Interviewer: The target is bacterial uridine kinase.

Target sequence: MDGAANTILSRISALNCGQKPVILAIDGRCASGKTTLAAKIQEKTRCGVIHMDDFFLRPEQRTKERLAQAGGNIDWERIKKEALEPIRANSAALYRPYDCHTQSFKEQIKIEPGPLIVFEGSYSCHPELFDLYDYHIFLSVEPEEQLRRILLRNGPQSAALFRERWIPMEENYFNSLQIAERCELCFEFTFKARL

Starting minibinder: MRELTERELAILRSLYEFIEKHPELIREEAFERYLEAAREAGMSEEAREAAEELWKRYGKLVAEMLQLGYTAEEAVELLRRANQ

Folding the sequences together gives this model.
């Protein structure tokens, strides 16, 4: 993981224009290591990190039509207005995370602009957001390893939900909108321990 | 208890249906209101204790299935299949 972080930081250093933030998107498959990668970049740079998991749809947004859209299950409207546009304008992102498990907003978070800001999570590269980032990373993982990690992390009932719904929704988004193909760097975790 | 009994699935179904009908409530309030309604409808103390344990174990998963638009029937079937 450190090697990937160093590669990314080397690549975006060439984009540094001095005074404006570099905005990095880390998209990819669930259980591919996106959050860990973002954390390692944060350790090295002290960057702010904005998590897609804080922007699930509220009940009034969960129409059948919206959930059927490629990338529709993330509140990209709030991400754009409350976080991404402010950061691009060198202003703080001010937003309340939405927790779908409690169905409530958490306390407001303030993310100050800085040399680097990371947006991480599945759906980060949604078409309405894509051109607002300066650099785009895609993390992948083999299907069998993905499910193994989810099973170990969340248990069998949750793994069933991922297999039946969360993963297919992600795959529809990735394939319909060619997300991985649009990203400047891709890291694939296809390694299998057989020895 | 890794495998859900049919009684536990029935409790989860009724809990899911209640929460589904009250989208305006945050989850902890919805669960409290479920217990009140179920008690008024004659829920035994044993069933209440089971519901509390099921909520502790499955509340987040229930929330995710609601987020994804599962019907109560679909949610119960997923839970039944995943008992393996």
């Amino acid at each position: 993981m450190d090697g990937a972080a160093n590669t990314i930081l080397s690549r975006i250093s060439a984009l540094n224009c001095g005074q404006k933030p570099v905005i990095l998107a880390i998209d990819g498959r669930c259980a591919s290591g996106k959050t860990t990668l973002a954390a390692k970049i944060q350790e090295k740079t002290r960057c702010g990190v904005i998590h897609m998991d804080d922007f699930f749809l509220r009940p009034e947004q969960r129409t059948k039509e919206r959930l059927a859209q490629a990338g529709g299950n993330i509140d990209w409207e709030r991400i754009k207005k409350e976080a991404l546009e402010p950061i691009r304008a060198n202003s703080a992102a001010l937003y309340r995370p939405y927790d779908c498990h409690t169905q409530s907003f958490k306390e407001q978070i303030k993310i100050e602009p800085g040399p680097l800001i990371v947006f991480e999570g599945s759906y980060s590269c949604h078409p309405e957001l894509f051109d607002l980032y300066d650099y785009h990373i895609f993390l992948s993982v083999e299907p069998e390893e993905q499910l193994r990690r989810i099973l170990l992390r969340n248990g069998p009932q949750s793994a069933a939900l991922f297999r039946e719904r969360w993963i297919p929704m992600e795959e529809n988004y990735f394939n319909s909108l060619q997300i991985a193909e649009r990203c400047e760097l891709c890291f694939e975790f296809t390694f299998k321990a057989r020895l | 208890m890794r495998e859900l009994t049919e009684r536990e699935l029935a409790i989860l179904r009724s809990l899911y249906e209640f929460i589904e009908k009250h989208p305006e409530l945050i989850r902890e309030e919805a669960f409290e209101r479920y217990l009140e309604a179920a008690r008024e409808a004659g829920m035994s103390e044993e069933a209440r204790e089971a519901a509390e344990e099921l909520w502790k174990r499955y509340g987040k998963l229930v929330a995710e299935m609601l987020q994804l638009g599962y019907t109560a029937e679909e949610a119960v079937e997923l839970l039944r299949r995943a008992n393996q």

None of these binders has been made or tested, so every structure and outcome is a prediction.

The first step is E64I+L78I. How does it fare?

Designer: It ranks far worse, with no reliable pose for the binder. In the parent sequence, the best design so far, E64 on helix 3 hydrogen-bonds to target H101 and W166, while L78 on helix 4 rests against target A160 and L161. Isoleucine cannot form those hydrogen bonds, a plausible cause, though either edit could contribute.

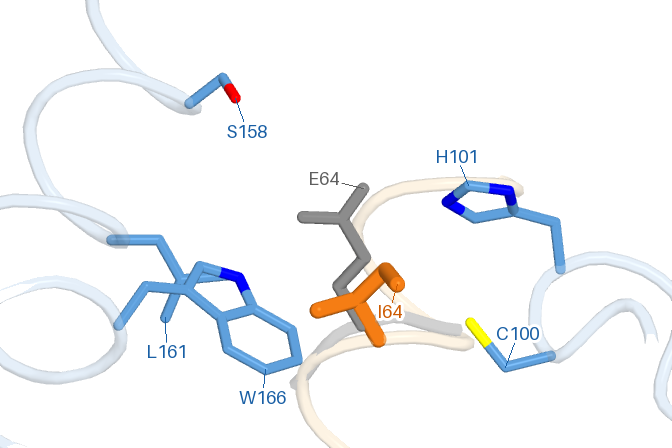
E64I near target H101, L161 and W166, with the old side chain gray, the new one orange and target residues blue. In every panel, a dashed line is a polar contact in that particular model; the text goes by what most predictions agree on, which may be fewer bonds.

Interviewer: What about L25N+L79I?

Designer: This also ranks far worse, and the binder's placement becomes uncertain. Loop residue L25 originally hydrogen-bonds to target Q103 through its backbone, and L79 on helix 4 touches target Q157. Asparagine retains that backbone and isoleucine stays hydrophobic, so the contacts offer no clear explanation.

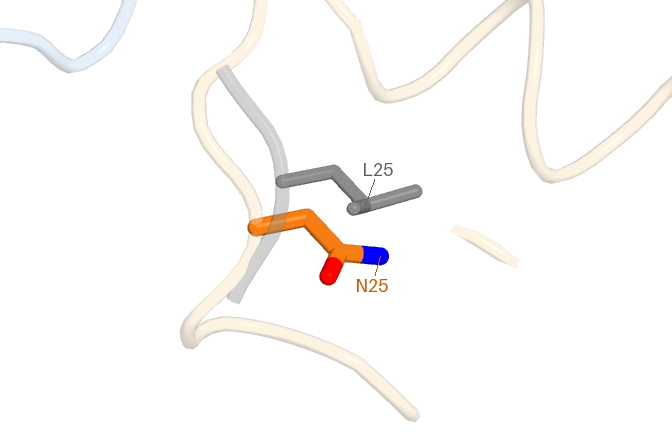
L25N, with no target residue near enough to show.

Interviewer: And R81I+A82L, on helix 4?

Designer: The pair ranks far worse, without a dependable complex. Isoleucine cannot keep R81's salt bridge to target E164, and leucine may be too bulky where A82 meets target Q157.

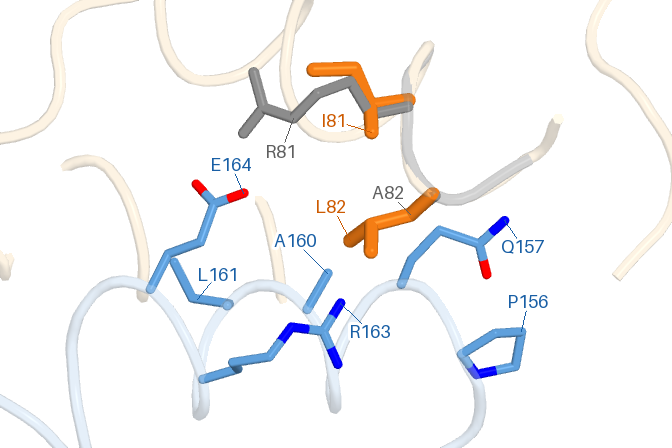
R81I+A82L beside target Q157, A160 and E164.

Interviewer: How does R27H+Y70K compare?

Designer: It ranks far worse, and no convincing pose emerges. R27 on helix 2 normally hydrogen-bonds to target T102 and Q103, while loop residue Y70 lies against target L161 and R165. Lysine may be repelled by R165, but its effect cannot be separated from the histidine's.

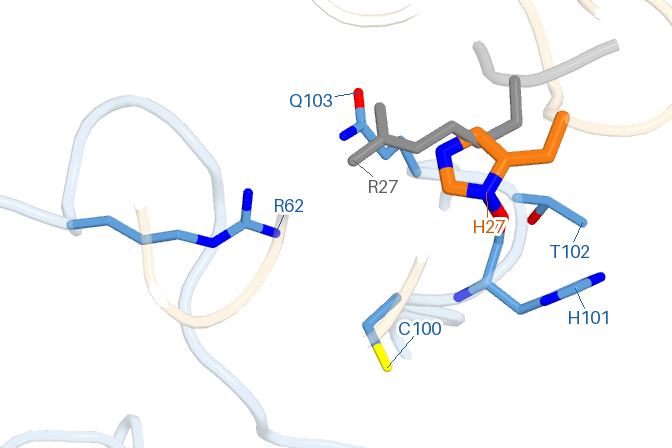
R27H near target R62, T102 and Q103.

Interviewer: What happens with R27N+L78F?

Designer: It ranks better and becomes the parent sequence. N27 removes a positive charge near target R62, keeps the bonds to T102 and Q103, and adds one to the target's H101 backbone. The larger F78 reaches target E164 as well as A160 and L161. Either gain could matter, apparently outweighing the lost backbone bonds from binder P23 and L25 to Q103.

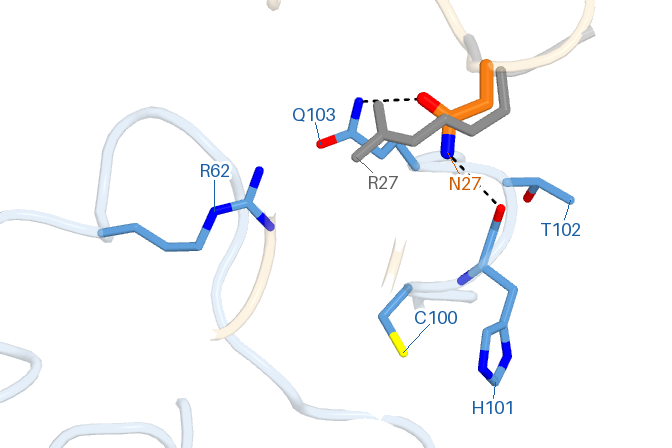
R27N with target R62, H101, T102 and Q103.

Interviewer: Where does E74K+F78L land?

Designer: It ranks far worse, leaving the pose unresolved. Position 78 gives up its ring, and E74, on helix 4 at the fringe of target R165, turns positive. Since the starting design docks with leucine at 78, I suspect charge repulsion contributes.

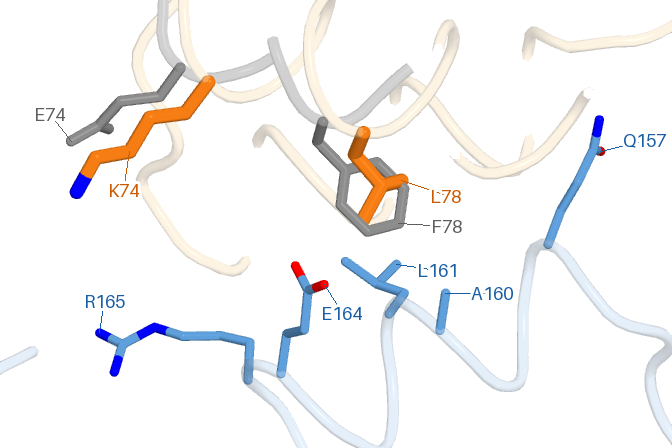
E74K+F78L near target L161, E164 and R165.

Interviewer: What does K60W do?

Designer: On its own it ranks far worse, with no trustworthy placement. K60 on helix 3 lies against target H101, and a rigid indole may not fit where the flexible lysine does.

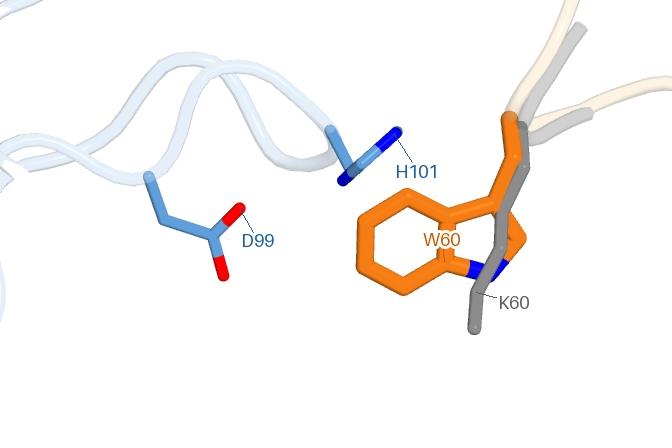
K60W beside target D99 and H101.

Interviewer: And L66A+E74M?

Designer: That step ranks far worse and yields no settled pose. L66 on helix 3 only grazes target R62, as E74 does target R165, so direct contacts explain little. Losing leucine's support within the binder, or a negative charge near R165, might matter.

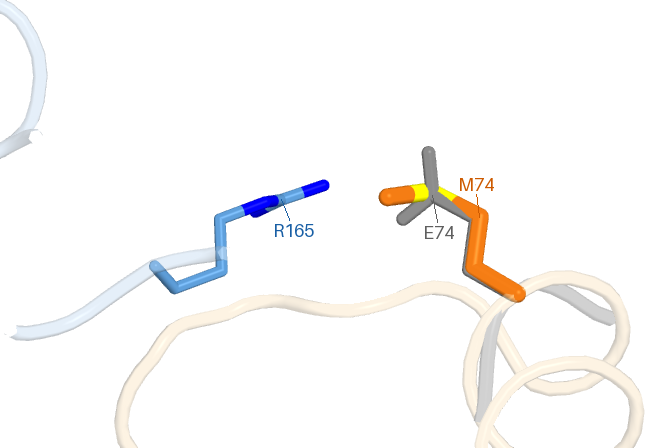
E74M next to target R165.

Interviewer: How about I19M+I26S?

Designer: This ranks better, and both edits carry forward. Position 19 on helix 1 goes from brushing target Q103 to no lasting contact, and loop position 26 trades packing against target S104 for light contact. The backbone bonds from binder P23 and L25 to Q103 return, so perhaps the small, polar serine lets the loop settle, though neither edit is isolated.

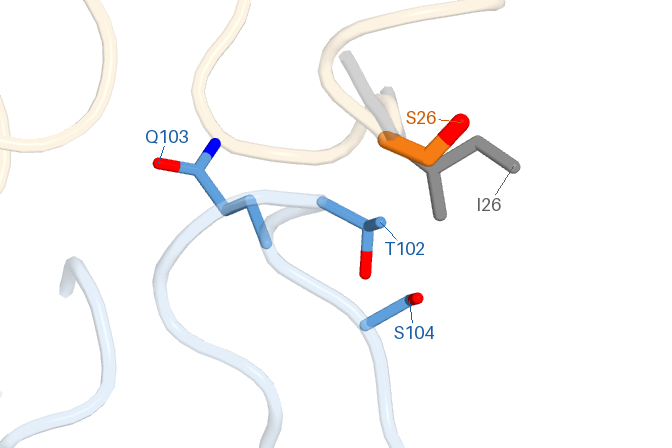
I26S alongside target T102, Q103 and S104.

Interviewer: What comes of A63G?

Designer: It ranks far worse. Without the methyl group that meets target H101, this helix 3 position only skims the surface. Binder E64 also loses its hold on target W166, and binder L61 on target L161, despite new packing by N27 and Q67. Glycine may loosen the helix as well as leave a gap.

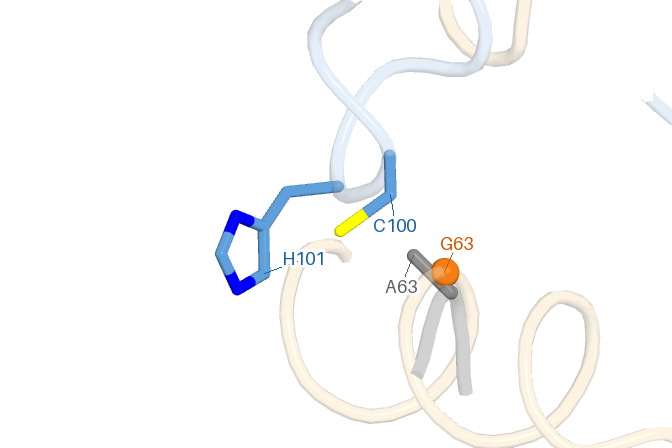
A63G beside target C100 and H101.

Interviewer: And the step E64D+F78S?

Designer: The result ranks far worse. The shorter D64 still bonds to target H101 but no longer reaches W166, while S78 loses the ring's packing against target A160, L161 and E164. Binder Q67 also loses its bond to target L57. A new salt bridge from binder E74 to target R165 evidently cannot compensate.

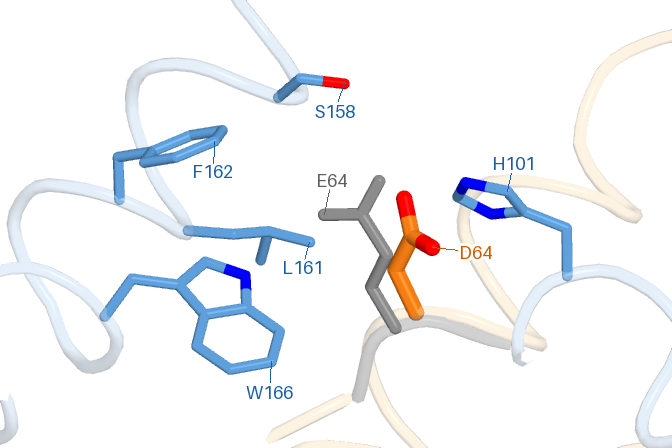
E64D among target H101, L161 and W166.

Interviewer: How does L61R+F78T do?

Designer: It ranks far worse, with no credible docking. L61 on helix 3 and F78 both cover target L161 in the parent sequence. A charged arginine and a small threonine probably suit that hydrophobic patch poorly.

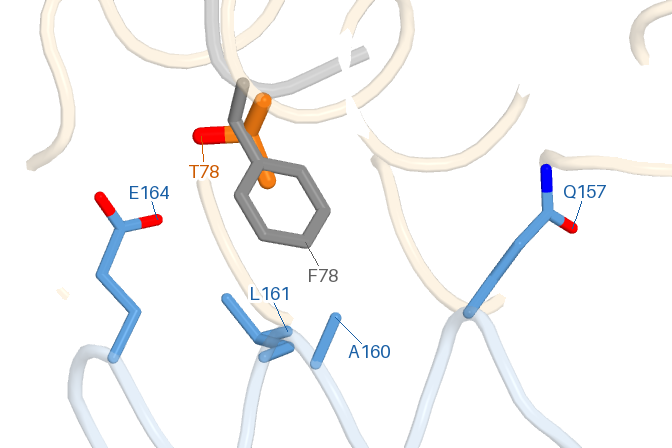
F78T near target A160, L161 and E164.

Interviewer: What about E64D+Q67R?

Designer: This too ranks far worse, and the pose is uncertain. Q67 on helix 3 ordinarily hydrogen-bonds to the target's L57 backbone and to R62. Arginine would put like charges together there, while the shortened D64 may again miss target W166.

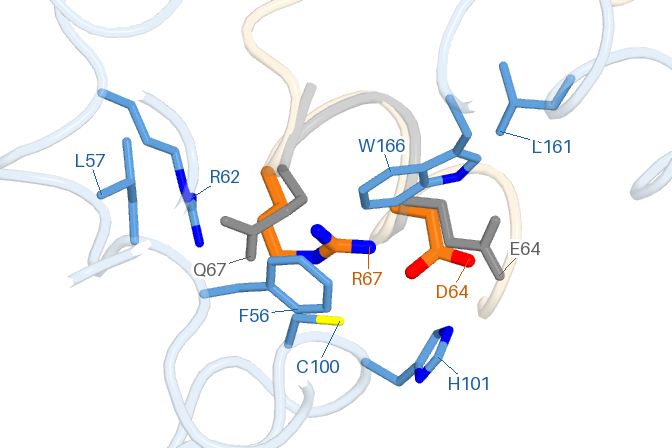
E64D+Q67R with target L57, R62, H101 and W166.

Interviewer: What does Y70D do?

Designer: It ranks better and joins the parent sequence. The tyrosine's packing against target L161 and R165, and its hydrogen bond to E164, give way to a salt bridge with R165. Binder Q67 also gains contact with target W166. Charge pairing is the likely benefit, consistent with the poor result of the pair containing Y70K.

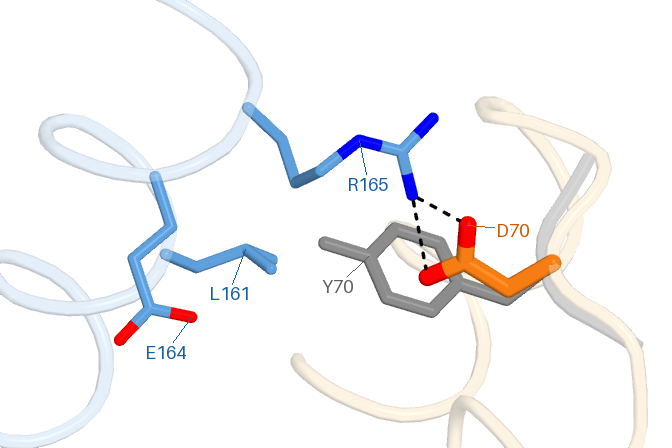
Y70D beside target L161, E164 and R165.

Interviewer: And M1H+Q67D?

Designer: Together they rank far worse, lacking a reliable pose. M1, at the binder's tip, scarcely meets target Q157, whereas Q67 nestles against target F56, C100 and W166 besides making its hydrogen bonds. Aspartate may be too short for that role, making it the likelier cause.

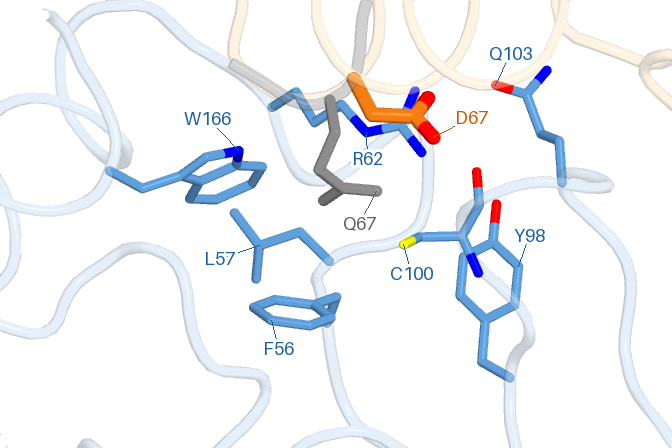
Q67D among target F56, L57, R62, C100 and W166.

Interviewer: Where does F78I+N83D come out?

Designer: It ranks worse. I78 keeps target L161 and picks up R165, but loses A160 and E164. At the end of helix 4, D83 drops N83's hydrogen bond to target Q157, although binder Y58 and A82 now touch that residue. Either loss could be responsible.

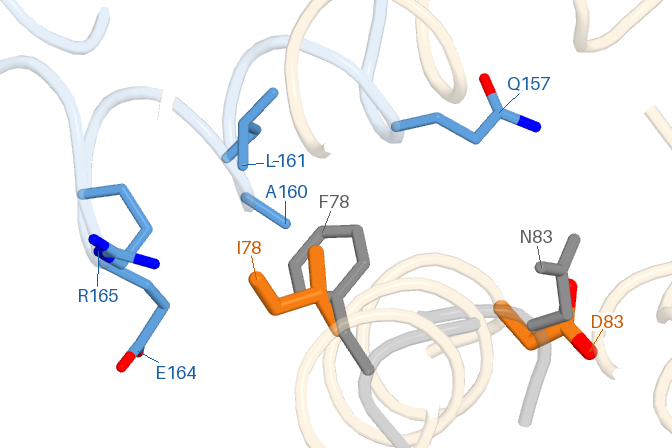
F78I+N83D near target Q157, A160, L161, E164 and R165.

Interviewer: How does S26N+L68V compare?

Designer: It ranks about the same, so the parent sequence stays. N26 touches the target loop as lightly as serine does. On helix 3, V68 retains target R165, W166 and M169, losing contact with L161 and a backbone bond to R165. The remaining hydrophobic packing seems sufficient.

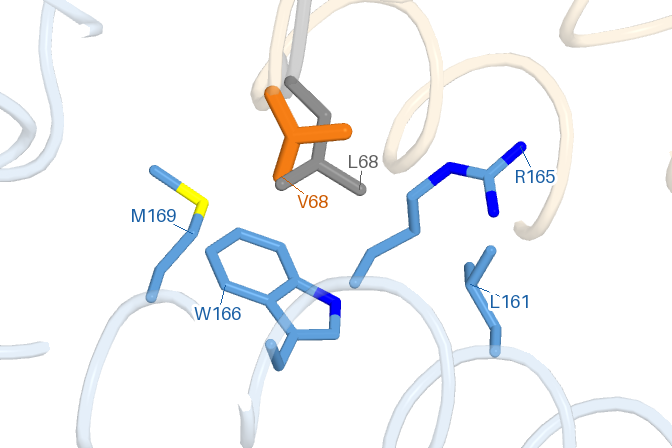
L68V against target L161, R165, W166 and M169.

Interviewer: Which design is best overall?

Designer: The one carrying I19M+I26S+R27N+Y70D+L78F, which ranks far better than the start and has a confidently predicted interface.

Final sequence: MRELTERELAILRSLYEFMEKHPELSNEEAFERYLEAAREAGMSEEAREAAEELWKRYGKLVAEMLQLGDTAEEAVEFLRRANQ

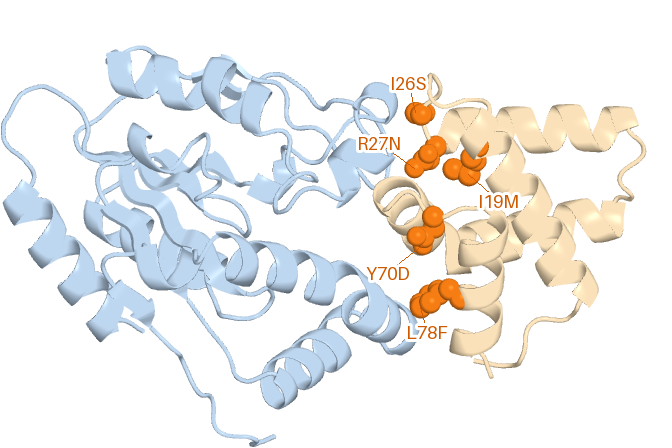
The final complex, with the target pale blue, the binder pale orange and side chains changed from the start as orange spheres.

Interviewer: What does this target want from a binder?

Designer: The predictions favor polar side chains with enough reach on helix 3: glutamate at 64 for target H101 and W166, and glutamine at 67 for target L57 and R62. Hydrophobic binder residues L61, M65, L68 and F78 surround target L161, with valine apparently tolerated at 68. At the edge, binder D70 pairs with target R165 and binder R81 with target E164, while neutral N27 and the preceding loop's backbone hold target H101 to Q103.

Single edits argue against tryptophan at binder position 60 and glycine at 63. Paired edits suggest, less certainly, avoiding shorter side chains at 64 and 67, small polar ones at 78, and added positive charge near the target's R62 or R165.